# A minibinder interface with a colicin immunity protein

The target is a colicin immunity protein from Pseudomonadota.

Target sequence: MSVQLILFAKSYVSGRISADIFSEAYMELWKIERDNCFLNKDGKILSESLFSIFCLADMYNGEDDKEDYEFDADLLLRKVGEIISNSGF

Starting binder: NLILRLDAAKEATKAEARRTGTREAKIVALQYQIRFLTATMEELRALRAELPEGELSELEKREFRQQDAVFEELKGLLEKRIRELRAQ

All structures and binding outcomes here are computed predictions, not measurements.

## The acidic patch and the rim

Trial 1 applies p.Gln33Tyr/p.Phe64Tyr to the starting binder, the current lead. Gln33 hydrogen-bonds to target Asp58, and Phe64 rests against target Ile45 and Glu48. After these edits, the binder is predicted to hold the target far more loosely than the current lead does. No reliable binding arrangement emerges. Either tyrosine may crowd its site, but their effects cannot be separated.

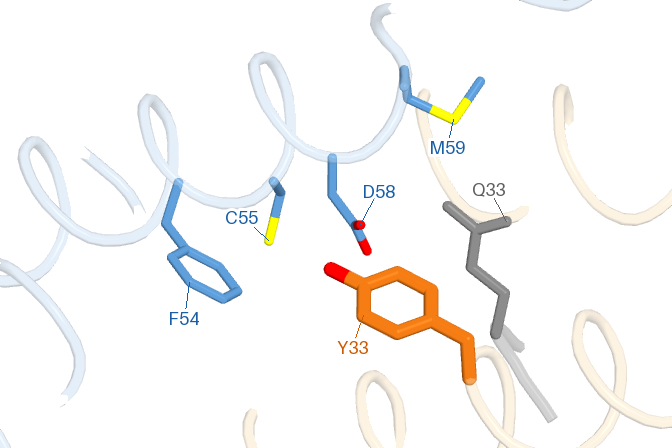
Binder edit p.Gln33Tyr on the earlier pose, with the old side chain gray, the new one orange and target Phe54, Cys55, Asp58 and Met59 blue. In every panel, a dashed line is a polar contact in that particular model; the discussion ignores those that don't recur across predictions.

Trial 2 is p.Arg18Phe/p.Lys26Tyr. Arg18 hydrogen-bonds to target Asn61 and forms a salt bridge with target Asp65, while Lys26 pairs with target Glu67. Judged against the current lead, the edits confer greatly diminished predicted binding. The binder's placement becomes uncertain, plausibly because aromatic rings cannot supply the positive charge that complements this acidic patch.

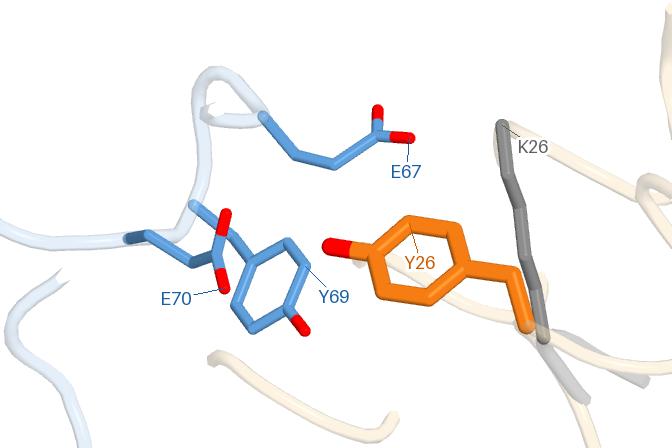
Binder edit p.Lys26Tyr on the earlier pose, near target Glu67, Tyr69 and Glu70.

Trial 3 is p.Ile3Asp/p.Leu51Trp. Ile3 grazes target Arg34, and loop residue Leu51 has no lasting contact. Assuming the binder acquires these edits, the complex is expected to be far less stable. It cannot be modelled with confidence, and the sparse original contacts do not explain why. The starting binder remains the current lead.

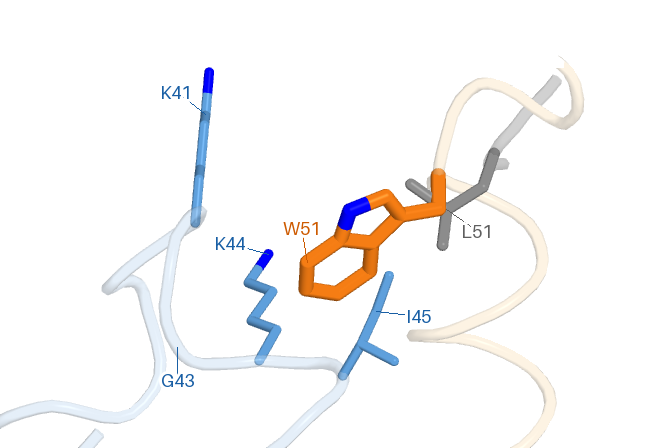
Binder edit p.Leu51Trp on the earlier pose, near target Lys41, Lys44 and Ile45.

## The surfaces around target Ile45 and Met59

Trial 4 is p.Leu47Arg/p.Glu63Arg. Leu47, in helix 2, brushes target Lys44, and Glu63, in helix 3, only just reaches target Ile45, Ser49 and Ser87. After these edits, the binder is predicted to hold on far more tightly than the current lead does, and both are carried forward.

Arg63 lies against target Ile45 and Ser87 and hydrogen-bonds to the latter's backbone. Arg47 packs against target Lys44, despite the like charge of target Arg34 nearby. Elsewhere, binder Phe36 gains target Trp30 and Phe51, and binder Leu4 gains target Lys31. Arginine's reach may help seat the binder, though neither edit can take sole credit.

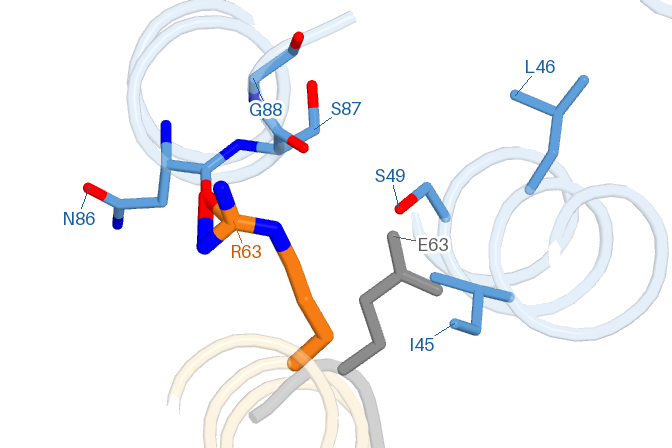
Binder edit p.Glu63Arg beside target Ile45, Ser49, Asn86 and Ser87.

Trial 5 is p.Leu4Ala/p.Leu77Ala. Leu4, in helix 1, touches target Lys31, and Leu77, in helix 3, touches target Met59. Judged against the current lead, the pair confers sharply diminished predicted binding. No dependable pose results, and alanine is probably too short to maintain the packing at one or both sites.

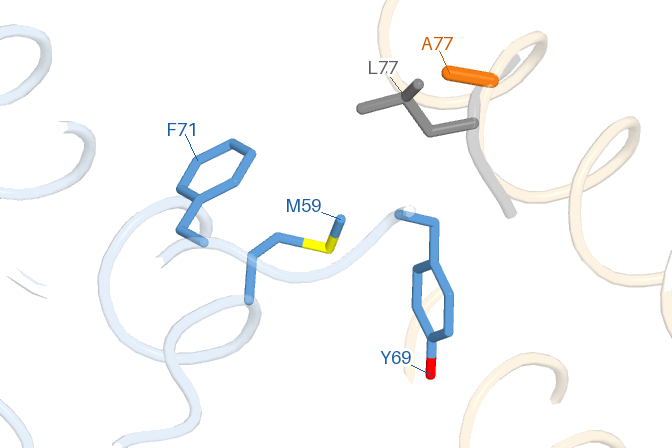
Binder edit p.Leu77Ala on the earlier pose, near target Met59, Tyr69 and Phe71.

Trial 6 is p.Arg63Ser/p.Leu74Met. Arg63 engages target Ile45 and Ser87, while Leu74 sits among target Cys55, Met59 and Phe71. With these edits, the complex is expected to be much less stable. Ser63 merely skims target Ile45 and Asn86, Met74 trades target Phe71 for Leu56, and helix 1 loses packing against target Lys31 and Arg34. New polar contacts elsewhere apparently cannot offset serine's short reach or methionine's different shape.

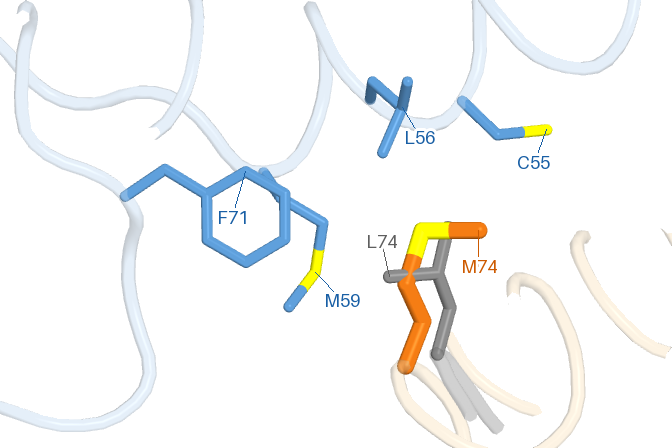
Binder edit p.Leu74Met among target Cys55, Leu56, Met59 and Phe71.

Trial 7 is p.Arg48Glu/p.Arg63Tyr. Binder Arg48 forms a salt bridge with target Glu48, and binder Arg63 bonds to the backbone of target Ser87. After these edits, the predicted hold is far looser than the current lead's. The new contacts cannot be assigned reliably. Glutamate probably repels target Glu48, and a rigid tyrosine may not reproduce arginine's backbone bond.

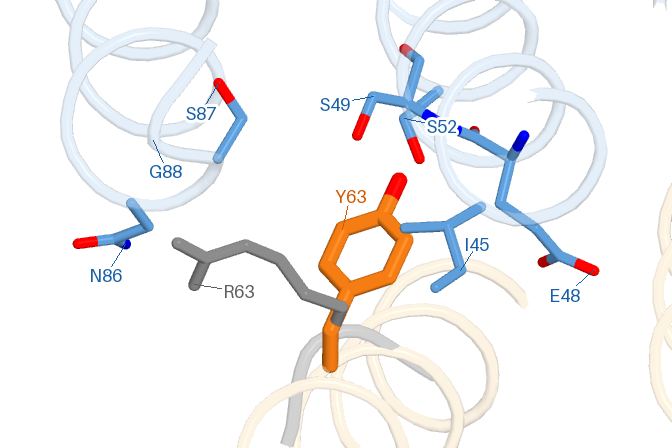
Binder edit p.Arg63Tyr on the earlier pose, near target Ile45, Glu48 and Ser87.

Trial 8 is p.Lys10Glu/p.Leu74Trp. Lys10, in helix 1, pairs with target Asp58, and Leu74 occupies the hydrophobic site by target Met59. Relative to the current lead, the edits confer much weaker predicted binding. The pose is unresolved. Repulsion from target Asp58 and crowding by the large indole ring are both plausible causes.

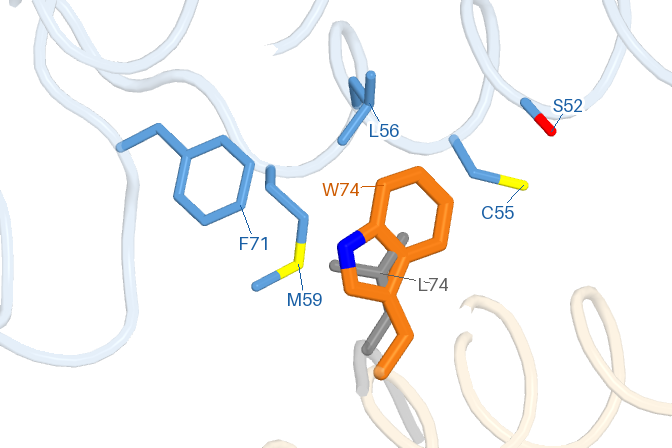
Binder edit p.Leu74Trp on the earlier pose, near target Cys55, Leu56, Met59 and Phe71.

Trial 9 is p.Ile3Tyr/p.Glu60Val. Ile3 leans on target Arg34. Glu60, in helix 3, pairs with target Lys41 and touches target Ile45, near the like-charged target Asp42. Assuming the binder acquires both edits, the complex is predicted to be less stable. Tyr3 keeps target Arg34, but Val60 loses the salt bridge and scarcely reaches target Ile45. Packing also drops at binder Leu4, Thr40 and Leu51, suggesting that the disturbance spreads.

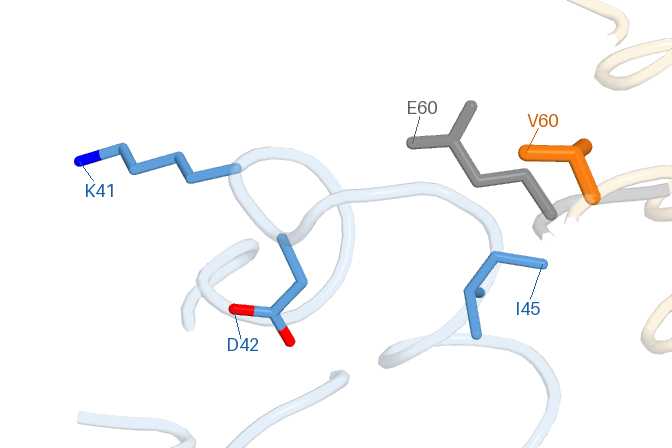
Binder edit p.Glu60Val beside target Lys41, Asp42 and Ile45.

Trial 10 is p.Glu60Asp/p.Gln67Ala. Glu60 contacts target Lys41 and Ile45, while Gln67 lies against target Glu48 and Ser52, hydrogen-bonding to the serine. After these edits, the binder is predicted to hold on more tightly than the current lead does, so both are carried forward.

Asp60 retains target Ile45 without the salt bridge, and Ala67 touches only target Glu48. Binder Gln66 gains a bond to the backbone of target Glu82, although binder Gln33 loses its bond to target Asp58 and binder Asp68 nears the like-charged target Glu48. Smaller side chains may let helix 3 settle better, but the contacts alone do not explain the gain.

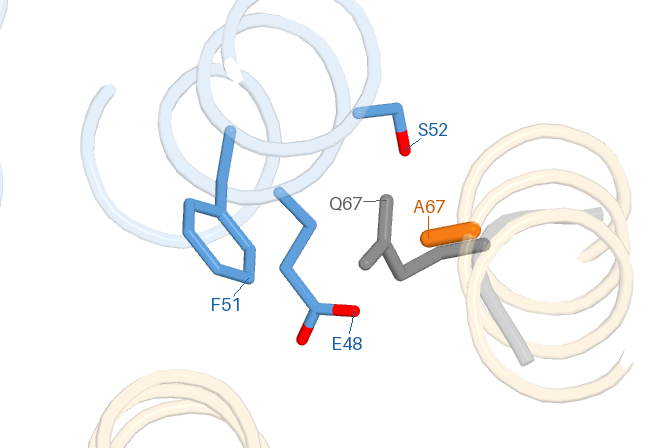
Binder edit p.Gln67Ala beside target Glu48, Phe51 and Ser52.

## The aromatic surfaces at target Phe51 and Tyr69

Trial 11 is p.Phe36Gln/p.Arg81Trp. Phe36, in helix 2, nestles among target Trp30, Phe51 and Phe54. Arg81, in helix 3, pairs with target Glu67 and rests on target Tyr69. Judged against the current lead, the edits confer greatly diminished predicted binding. No trustworthy pose is found, probably reflecting the loss of aromatic packing, charge pairing or both.

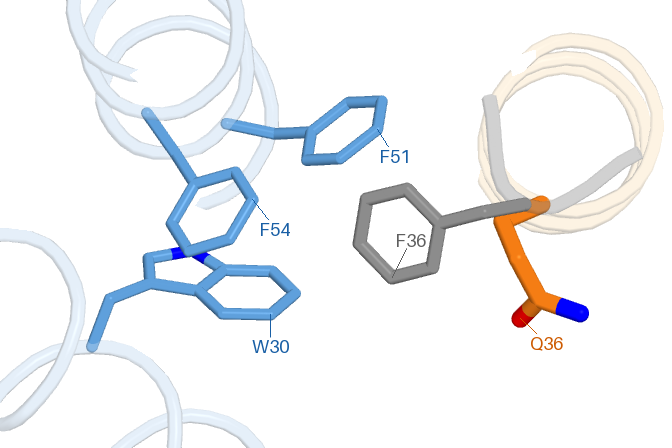
Binder edit p.Phe36Gln on the earlier pose, near target Trp30, Phe51 and Phe54.

Trial 12 is p.Lys14Leu/p.Leu30Trp. Lys14 forms a salt bridge with target Asp58, and Leu30 touches target Tyr69. With these edits, the complex is expected to be less stable. Leu14 finds no regular partner. Trp30 keeps target Tyr69 and adds a hydrogen bond to it, but binder Leu77 and Leu78 lose target Met59. The lost charge pairing and packing seem to outweigh the new bond.

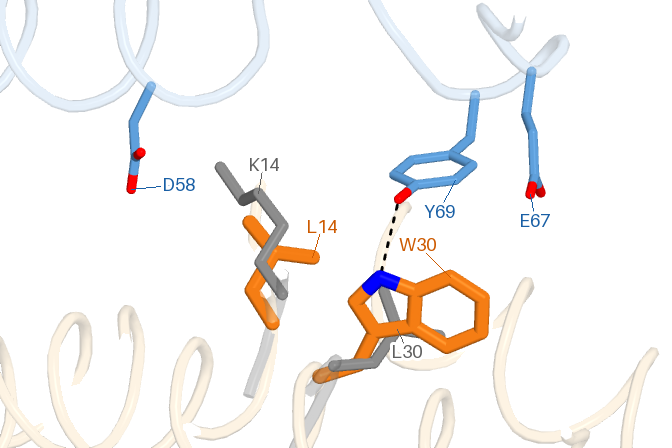
Binder edits p.Lys14Leu/p.Leu30Trp beside target Asp58, Glu67 and Tyr69.

Trial 13 is p.Leu44Met/p.Leu77Ile. Leu44, in helix 2, contacts target Phe38, Ser47, Glu48 and Phe51, and Leu77 contacts target Met59. After these edits, the binder is predicted to hold on about as tightly as the current lead, which stays in place. Met44 keeps all but target Phe38, and Ile77 shifts to target Tyr69. Hydrophobic side chains of similar size appear to be tolerated here.

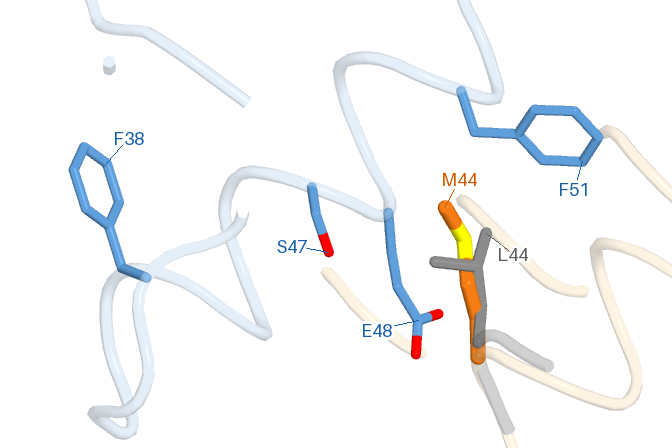
Binder edit p.Leu44Met among target Phe38, Ser47, Glu48 and Phe51.

Trial 14 is p.Lys10Tyr/p.Ala29Tyr. Lys10 pairs with target Asp58, while Ala29, in helix 2, has no consistent contact. Against the current lead, the edits confer essentially no change in predicted binding and are not kept. Tyr10 packs against and hydrogen-bonds to target Asp58, Tyr29 bonds to target Tyr69, and binder Gln33 regains target Asp58. These gains may balance the missing salt bridge and binder Phe36's loss of target Trp30 and Phe51.

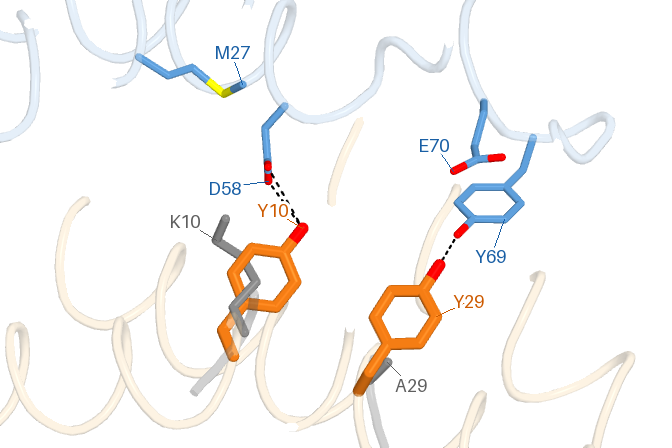
Binder edits p.Lys10Tyr/p.Ala29Tyr near target Met27, Asp58, Tyr69 and Glu70.

## The binder's loop and helical faces

Trial 15 is p.Leu51Lys/p.Leu56Gln, in the loop between helices 2 and 3. Leu51 now lies against target Lys41, Lys44 and Ile45, and Leu56 brushes that isoleucine. Assuming the binder acquires these edits, the complex is predicted to be less stable. Neither new residue stays in contact, and binder Arg48 loses its salt bridge. The target's lysines probably accommodate leucine along their hydrocarbon stems but repel another lysine.

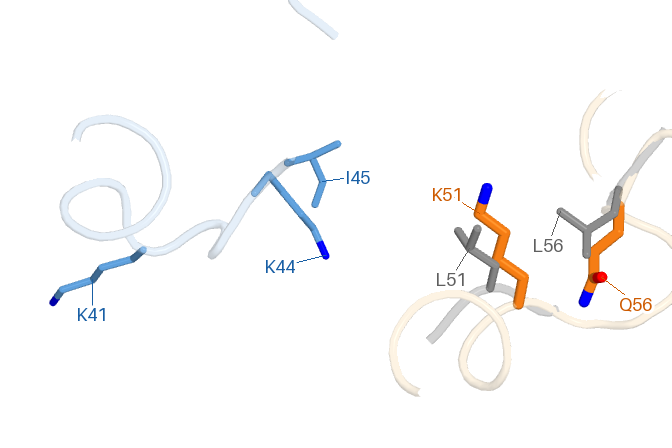
Binder edits p.Leu51Lys/p.Leu56Gln near target Lys41, Lys44 and Ile45.

Trial 16 is p.Arg63Glu/p.Val70His. Arg63 contacts target Ile45, Ser87 and Phe89, and Val70 sits against target Ser52. After these edits, the predicted hold is far looser than the current lead's. The binder adopts a different pose, with Glu63 lacking a stable partner and His70 against target Phe38. The starting binder has Glu63 without this shift, so histidine's bulk may compound the loss of arginine.

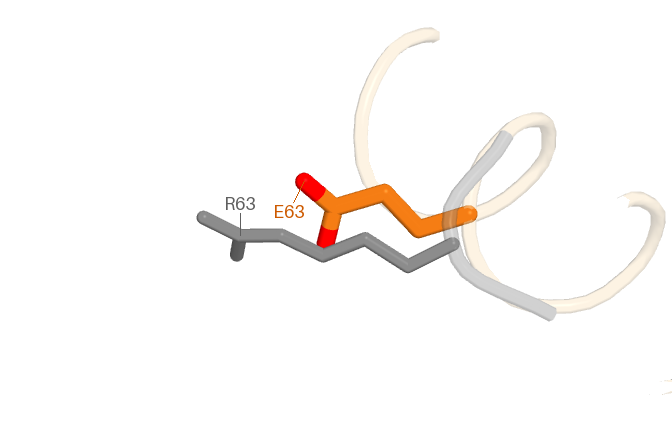
Binder edit p.Arg63Glu, with the old binder laid onto the new pose and no target residue near enough to draw.

Trial 17 is p.Asp7Tyr/p.Thr40Ile. Asp7 pairs with target Lys31, and Thr40 touches target Trp30 and Phe51. Judged against the current lead, the edits confer diminished predicted binding. Tyr7 exchanges the salt bridge for packing against target Met27, Lys31 and Phe54, while Ile40 keeps only target Phe51. Binder Phe36 and Leu37 both lose target Phe51, suggesting that added bulk unsettles helix 2.

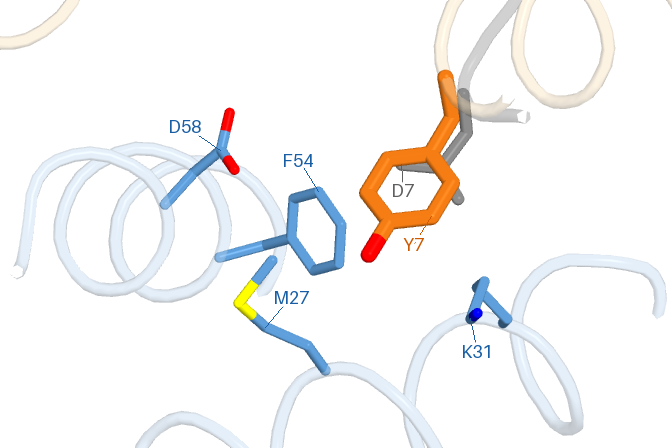
Binder edit p.Asp7Tyr beside target Met27, Lys31, Phe54 and Asp58.

## The whole interface

The best design carries p.Leu47Arg/p.Glu60Asp/p.Glu63Arg/p.Gln67Ala, from trials 4 and 10, and is predicted to bind far better than the starting binder.

Final sequence: NLILRLDAAKEATKAEARRTGTREAKIVALQYQIRFLTATMEELRARRAELPEGELSELDKRRFRQADAVFEELKGLLEKRIRELRAQ

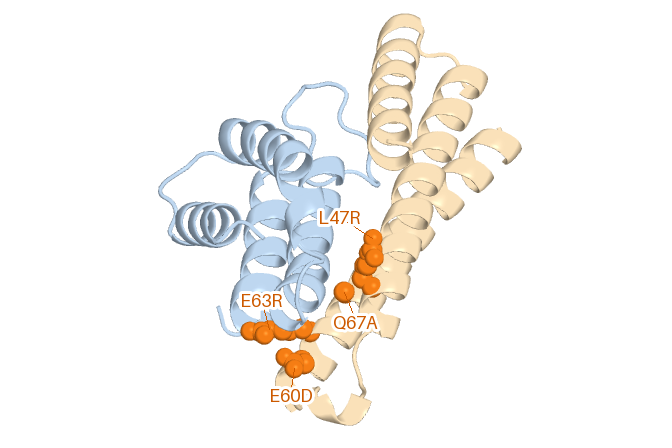
The final complex, with the target pale blue, the binder pale orange and side chains that differ from the start as orange spheres.

The predictions favor a hydrophobic center: binder Phe36, Leu37, Thr40 and Leu44 on the aromatic surface around target Phe51, and binder Leu74, Leu77 and Leu78 around target Met59. Methionine at binder position 44 with isoleucine at 77 is tolerated.

Around that center they favor complementary charge. Binder Lys10, Lys14, Arg18, Lys26 and Arg81 face target Asp58, Asp65 and Glu67, although a hydrogen-bonding tyrosine can serve at binder position 10 alongside Tyr29. Binder Asp7 meets target Lys31, and binder Arg48 meets target Glu48. Near target Ile45, the preferred binder has arginines at 47 and 63, leucine at 51, and the compact combination of Asp60 and Ala67.

Because the edits come in pairs, each single-position preference is an inference. Taken together, the predictions argue against reversing paired charges, replacing binder Arg63, making the contacting hydrophobic residues tiny or polar, and adding bulky rings at binder positions 30, 70 or 74.